The target is an HP0268 family nuclease from Campylobacter: MKFKLAKQTLNSKPKEVTIEEVIKILEEKKVIFLDHSNSSEDITKLVEKLNNFKVYVNTVKYGLVEDEFIYEVHIL

The starting binder is a nanobody: QVQLVESGGGLVQAGGSLRLSCAASGSDFSKLAIGWYRQAPGKQRDFLAVITVLDFTIYADSVKGRFTISRDNAKNTAYLQMNSLKVEDTAVYYCAAVDSARPDIFYWGQGTQVTVSS

A model of the two together, with the target as the first chain:
Amino acid sequence: MKFKLAKQTLNSKPKEVTIEEVIKILEEKKVIFLDHSNSSEDITKLVEKLNNFKVYVNTVKYGLVEDEFIYEVHIL
Amino acid sequence: QVQLVESGGGLVQAGGSLRLSCAASGSDFSKLAIGWYRQAPGKQRDFLAVITVLDFTIYADSVKGRFTISRDNAKNTAYLQMNSLKVEDTAVYYCAAVDSARPDIFYWGQGTQVTVSS
Repeated sequence: MKFKLAKQTLNSKPKEVTIEEVIKILEEKKVIFLDHSNSSEDITKLVEKLNNFKVYVNTVKYGLVEDEFIYEVHIL
Repeated sequence: QVQLVESGGGLVQAGGSLRLSCAASGSDFSKLAIGWYRQAPGKQRDFLAVITVLDFTIYADSVKGRFTISRDNAKNTAYLQMNSLKVEDTAVYYCAAVDSARPDIFYWGQGTQVTVSS
């Protein structure tokens, strides 16, 4: 199962990472930024895998176009 | 009700630099995503940069490497550092804010003019 990291520019390609890599980033940095192209279903599966943490997911819009947003996922 | 006030615009020679400021009031600044946009006469408003609630930054490709967005939550202010300015950067620059609790509402400043001369 793979996730796409949020892009730092509009036309770059999102980096793909495994769910294990996502969990490692979250355990180390407490936050990860995921691209809009990840499905809400996959975000839900990630949250289910993090059941030993208190998990917060925010959808952060930065424009008026439908896909101008990212997911911010953080754990406590 | 978020209010945004831009400052720091003006006239600058090509190759020069400006720093724009966006002062916010009326809401918890730490919960706002802050963006910068610009609009040249007769053109649509273009996205430049955003800094999110947790400090992730996204840039338009045309300004990456030249412009830097930042925020200072203690001062309720976001900044756009603009380097290596070009004549085509001439526009009215707007800051915008989105409250993470109400993501369908965009707040806009009145804009500040930036004019780059050759």

Numbering runs sequentially along each chain, not by an antibody scheme. Every structure and binding effect here is computed; nothing is measured.

The site combines the target's strand residues V31, F33, V60, K61, I70, E72 and H74 with two loop stretches, A6 to N11 and Y62 to L64. The binder meets it mainly through CDR2, helped by the framework and CDR3. Each mutant is compared with the working design, the best so far.

## Mutant 1

The binder's L54, in CDR2, rests on the target's F33 and E72, its backbone hydrogen-bonding to E72. Would you expect L54->G to loosen the binder's hold?

Prediction: Yes, it loosens. Glycine only grazes those residues, and the binder's T52 also loses its hydrogen bond to E72. Removing the side chain probably leaves this patch uncovered.

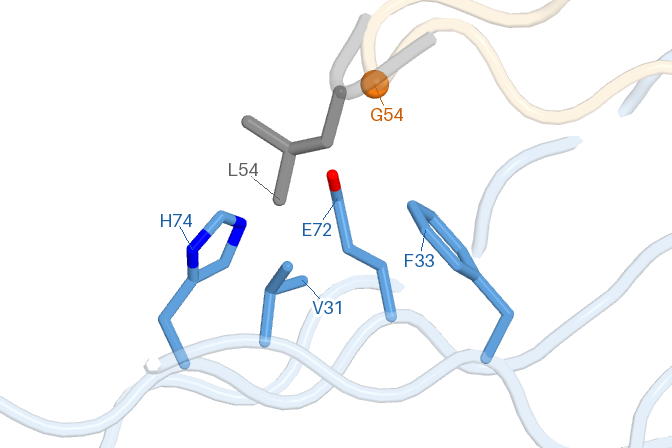
L54->G, with the old side chain gray, the new residue orange, and the target's V31, F33, E72 and H74 blue. Dashes in these pictures mark polar contacts in a single prediction; a bond that most other predictions lack is treated as absent in the text.

## Mutant 2

In the binder's CDR1, A33 brushes the target's V60 and K61, while I34 makes no lasting contact. CDR2's T52 touches target V60 and I70 and hydrogen-bonds to E72. Is A33->T + I34->M + T52->F an improvement?

Prediction: Yes, and it becomes the working design. The binder's F52 covers target V60, Y62 and I70, T33 meets V60, and M34 stays uninvolved. Binder L54 shifts to target V31, while R45 and W108 reach target L64. Burying a ring in a hydrophobic patch plausibly outweighs the lost hydrogen bonds, though no single replacement can take the credit.

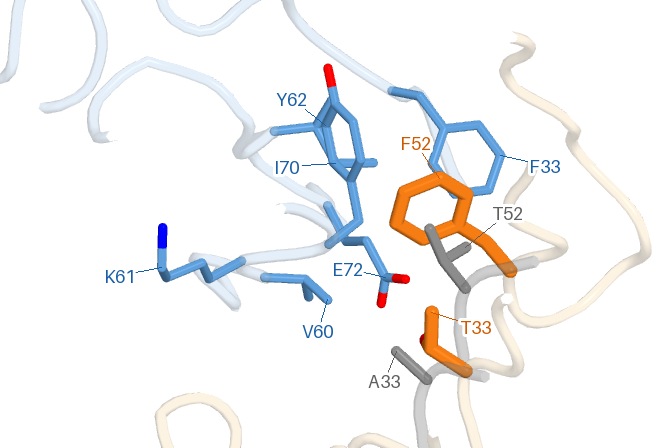
T52->F and A33->T near the target's V60, Y62 and I70.

## Mutant 3

The binder's L54 now leans on target V31, and Y59, also in CDR2, forms backbone hydrogen bonds with target Q8 and L10. Would L54->F + Y59->I destabilise the complex?

Prediction: Yes, severely. F54 still touches V31, but I59 keeps only the Q8 bond, and binder R45 leaves target L64. Weakened backbone pairing may contribute, although the two replacements cannot be separated.

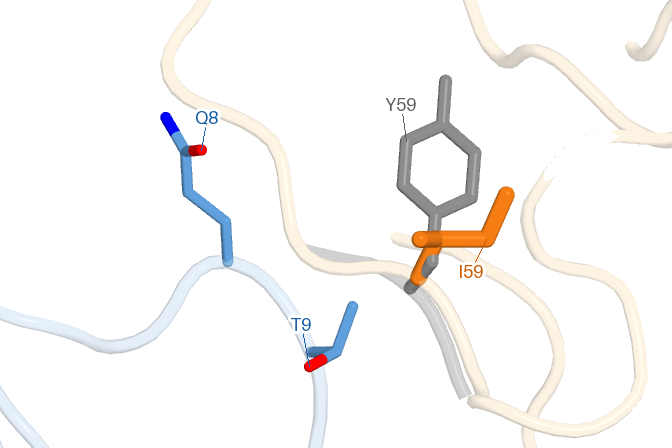
Y59->I beside the target's Q8 and T9.

## Mutant 4

Alongside L54, the binder's F56 lies against target A6, Q8 and F33; CDR3's S100 skims target Y56 and N58. Would L54->I + F56->Y + S100->G outcompete the working design?

Prediction: No, it would lose badly. No reliable binding arrangement emerges. A poorly accommodated tyrosine hydroxyl or extra flexibility from glycine could be responsible.

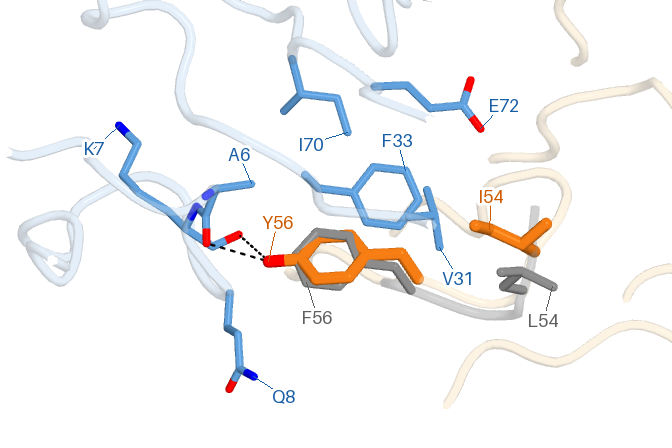
F56->Y and L54->I near the target's A6, Q8, V31 and F33.

## Mutant 5

The binder's I58, in CDR2, contacts target T9 and Y62, next to Y59's backbone bonds with Q8 and L10. Would I58->W + Y59->S weaken the grip?

Prediction: Yes, greatly, and the binder's placement becomes uncertain. Tryptophan may be too bulky between the two target loops, or serine may support the backbone pairing poorly.

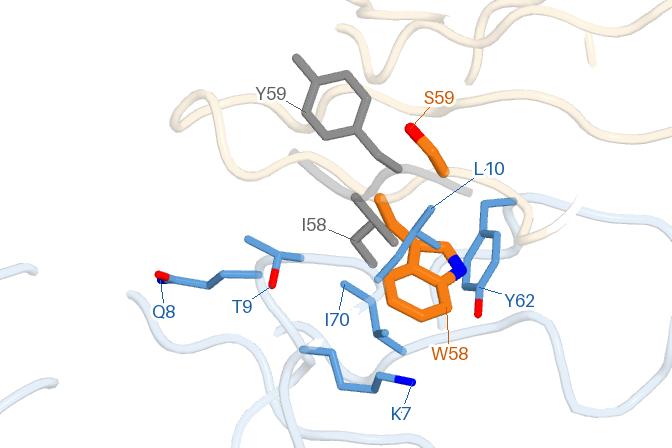
I58->W and Y59->S by the target's Q8, T9, L10 and Y62.

## Mutant 6

Return to the binder's L54, resting on target V31. Does L54->W improve on the working design?

Prediction: No, it is a step backward. Tryptophan touches target V31, F33, E72 and H74 and hydrogen-bonds to E72, while binder F106 gains target L64. Yet binder T33 loses target V60, and R45 loses L64. The large ring may nudge the binder out of position, so added contacts need not help.

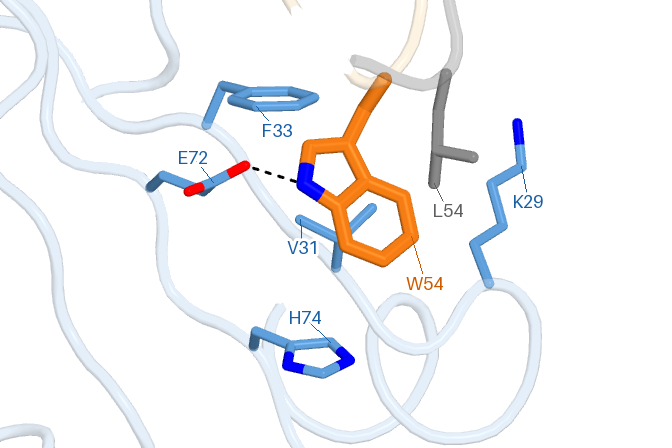
L54->W among the target's V31, F33, E72 and H74.

## Mutant 7

The binder's F52 covers target V60, Y62 and I70, and F56 covers A6, Q8 and F33. Would you expect F52->Y + F56->H to destabilise the complex?

Prediction: Yes, drastically, with no dependable pose. Both rings become more polar, which probably suits these largely hydrophobic surfaces poorly; either could be responsible.

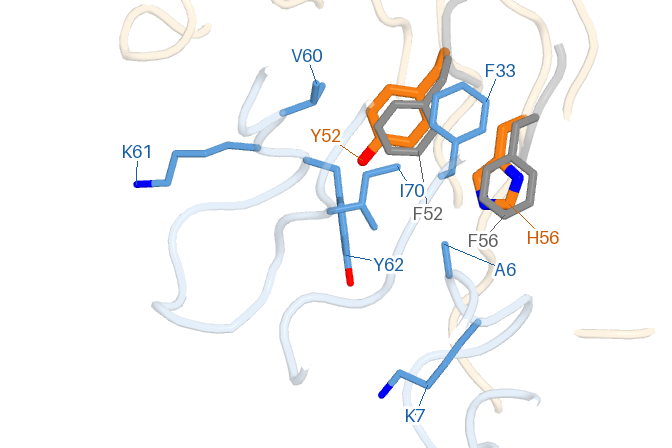
F52->Y and F56->H near the target's A6, F33, V60, Y62 and I70.

## Mutant 8

While binder F52 spans target V60, Y62 and I70, CDR2's T57 hardly reaches target K7 and Q8. Could F52->L + T57->L outcompete the working design?

Prediction: No, it would fall far behind. L52 retains V60 and I70 but misses Y62, and L57 remains peripheral. Binder F56 gains target I70, while R45 loses L64. The missing aromatic contact is a plausible cause, though not an isolated one.

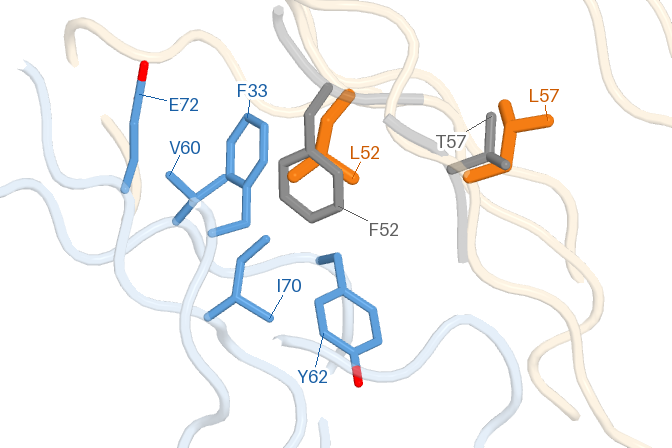
F52->L and T57->L, with the target's V60, Y62 and I70.

## Mutant 9

The binder's V50, in CDR2, touches target Y62, and CDR3's F106 lies along target K61, Y62 and G63. Would V50->R + F106->V loosen the hold?

Prediction: Yes, sharply, leaving no trustworthy pose. Arginine may force a long, charged chain into a snug spot, while valine offers less surface than phenylalanine.

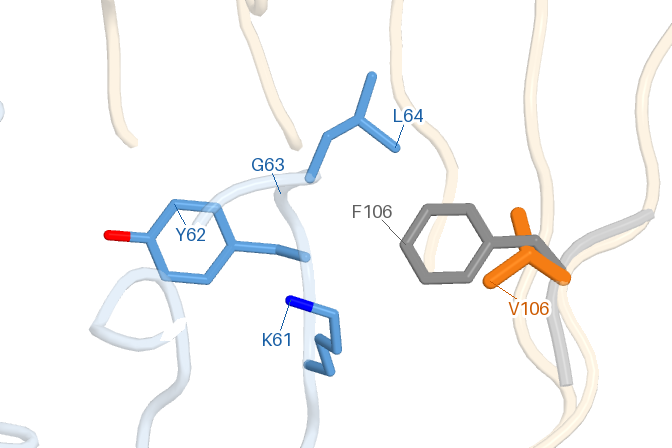
F106->V, with the mutant laid onto the earlier design's pose beside the target's K61 to L64.

## Mutant 10

The binder's V98, in CDR3, only brushes target V60 and K61. Is V98->L a step forward?

Prediction: Yes, and it is carried forward. L98 extends toward target Y62, though its contacts remain faint. Binder F106 trades target K61 and G63 for L64, and T33 loses V60. Leucine may fill space better, but these contacts do not clearly explain the gain.

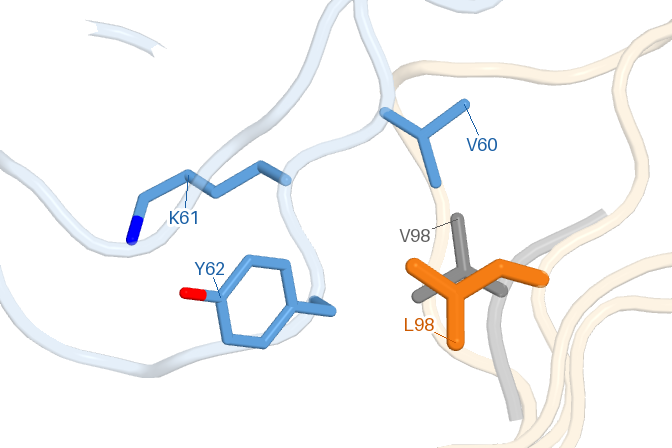
V98->L facing the target's V60, K61 and Y62.

## Mutant 11

The binder's F56 still sits against target A6, Q8 and F33, with T57 grazing K7 and Q8. Would F56->R + T57->I make the complex less stable?

Prediction: Yes, much less, and no convincing pose remains. Arginine puts positive charge on a hydrophobic patch near target K7, a likely penalty, although isoleucine may contribute.

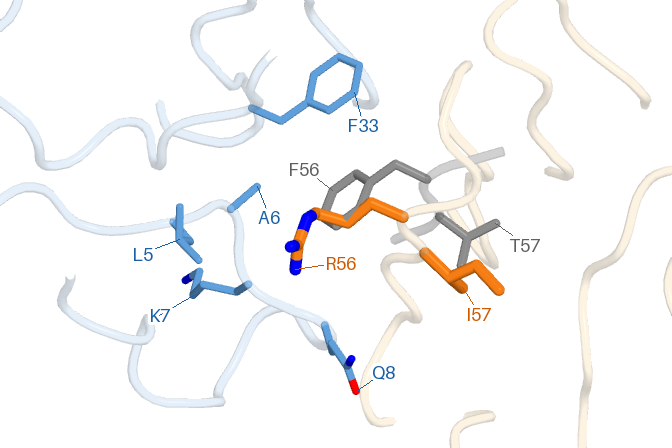
F56->R and T57->I near the target's A6, K7, Q8 and F33.

## Mutant 12

The binder's F106 now contacts target Y62 and L64. Would F106->L outcompete the working design?

Prediction: Plausibly not; they look evenly matched, so F106 stays. Leucine makes only glancing contact with target K61 and L64, suggesting that the ring contributes little here.

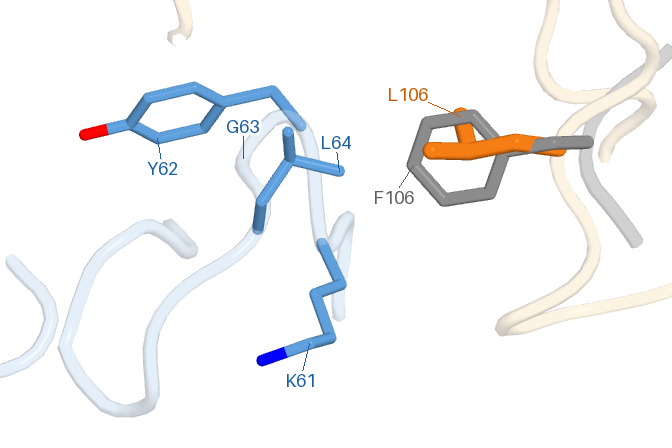
F106->L alongside the target's K61 to L64.

## Mutant 13

Consider the binder's F56 by itself, bridging target A6, Q8 and F33. Would you expect F56->L to loosen the hold?

Prediction: Yes, it loosens. Leucine retains only F33, although binder I58 picks up target T9. It apparently lacks the reach to join strand and loop.

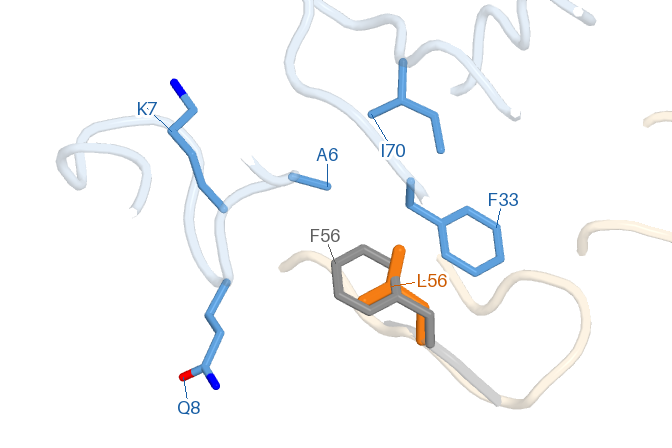
F56->L between the target's A6, Q8 and F33.

## Mutant 14

The binder's I58 rests against target Y62. Is I58->H an improvement?

Prediction: No, it is a large step backward, with the pose left in doubt. This lone replacement suggests that a polar ring fits poorly where a branched hydrocarbon meets Y62.

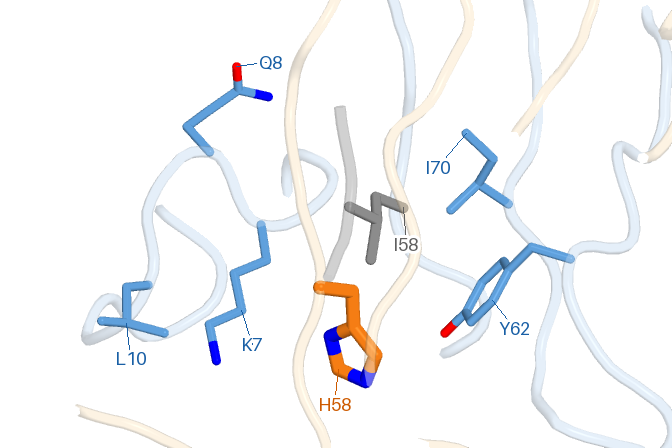
I58->H near the target's L10, Y62 and I70.

## Mutant 15

Again, binder F56 touches target A6, Q8 and F33. Would F56->V destabilise the complex?

Prediction: Yes, it likely would. As with leucine, only F33 remains in contact, and binder I58 gains target T9. Hydrophobicity without sufficient size seems inadequate.

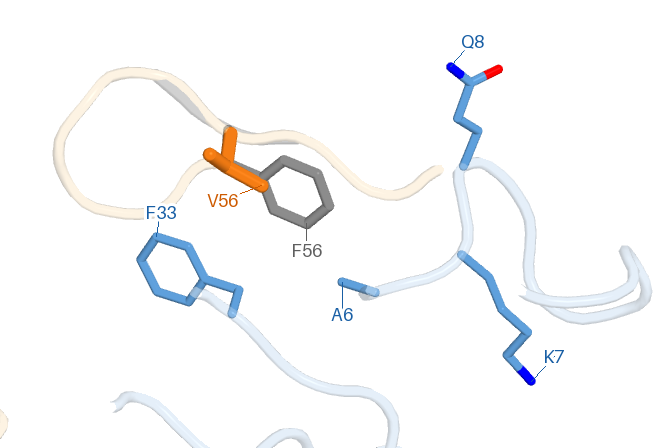
F56->V beside the target's A6, Q8 and F33.

## Mutant 16

The binder's V53, in CDR2, touches target F33, and F106 touches target Y62 and L64. Would V53->D + F106->L outcompete the working design?

Prediction: Yes, plausibly it would, and both replacements are kept. L106 holds L64, binder L54 regains target F33 and E72, and T33 meets Y62. Binder Y37 and R45 lose their contacts with the target's Y62 to L64 loop. Since F106->L alone was neutral, V53->D appears to matter, alone or in combination. Yet D53 lies near the like-charged target E72, so its own contacts do not explain the gain.

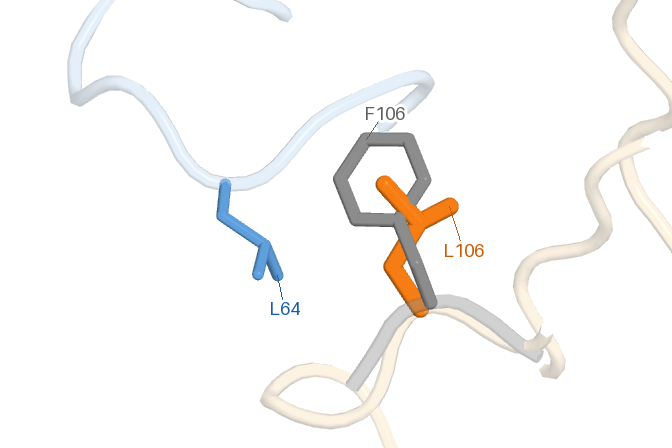
F106->L by the target's L64, with the old binder laid onto the new pose.

## What the predictions favor

The best design carries A33->T + I34->M + T52->F + V53->D + V98->L + F106->L: QVQLVESGGGLVQAGGSLRLSCAASGSDFSKLTMGWYRQAPGKQRDFLAVIFDLDFTIYADSVKGRFTISRDNAKNTAYLQMNSLKVEDTAVYYCAALDSARPDILYWGQGTQVTVSS

It is predicted to bind far better than the start, with a confidently modelled interface.

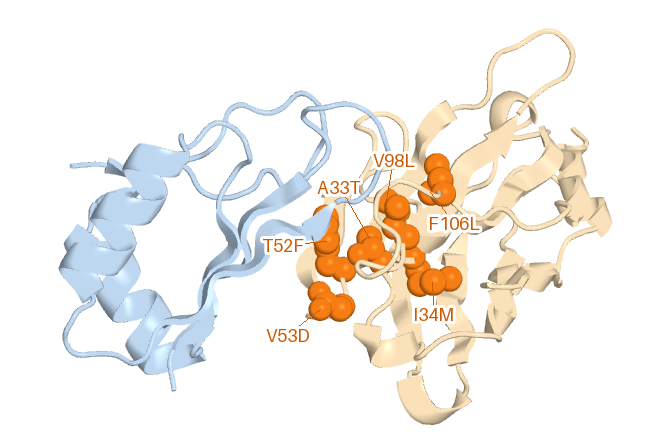
The whole final complex, with the target pale blue, the binder pale orange, and changed side chains as orange spheres.

The predictions favor a hydrophobic CDR2: phenylalanine at 52 over target V60, Y62 and I70, phenylalanine at 56 linking target F33 to the A6 to Q8 loop, and a medium-sized leucine at 54. Binder V50 and I58 supply compact nonpolar contacts to target Y62, while Y59 pairs its backbone with target Q8 and L10.

In the final model's CDR3, L98 lies along target K61 to G63, L106 meets L64, and P103 and D104 engage K61 through a backbone hydrogen bond and a salt bridge, respectively.

The predictions disfavor glycine or tryptophan at binder position 54, smaller aliphatic residues at 56, and histidine at 58. Less certainly, because those replacements came in groups, they also argue against polar or charged side chains at 50, 52 and 56, and against replacing Y59.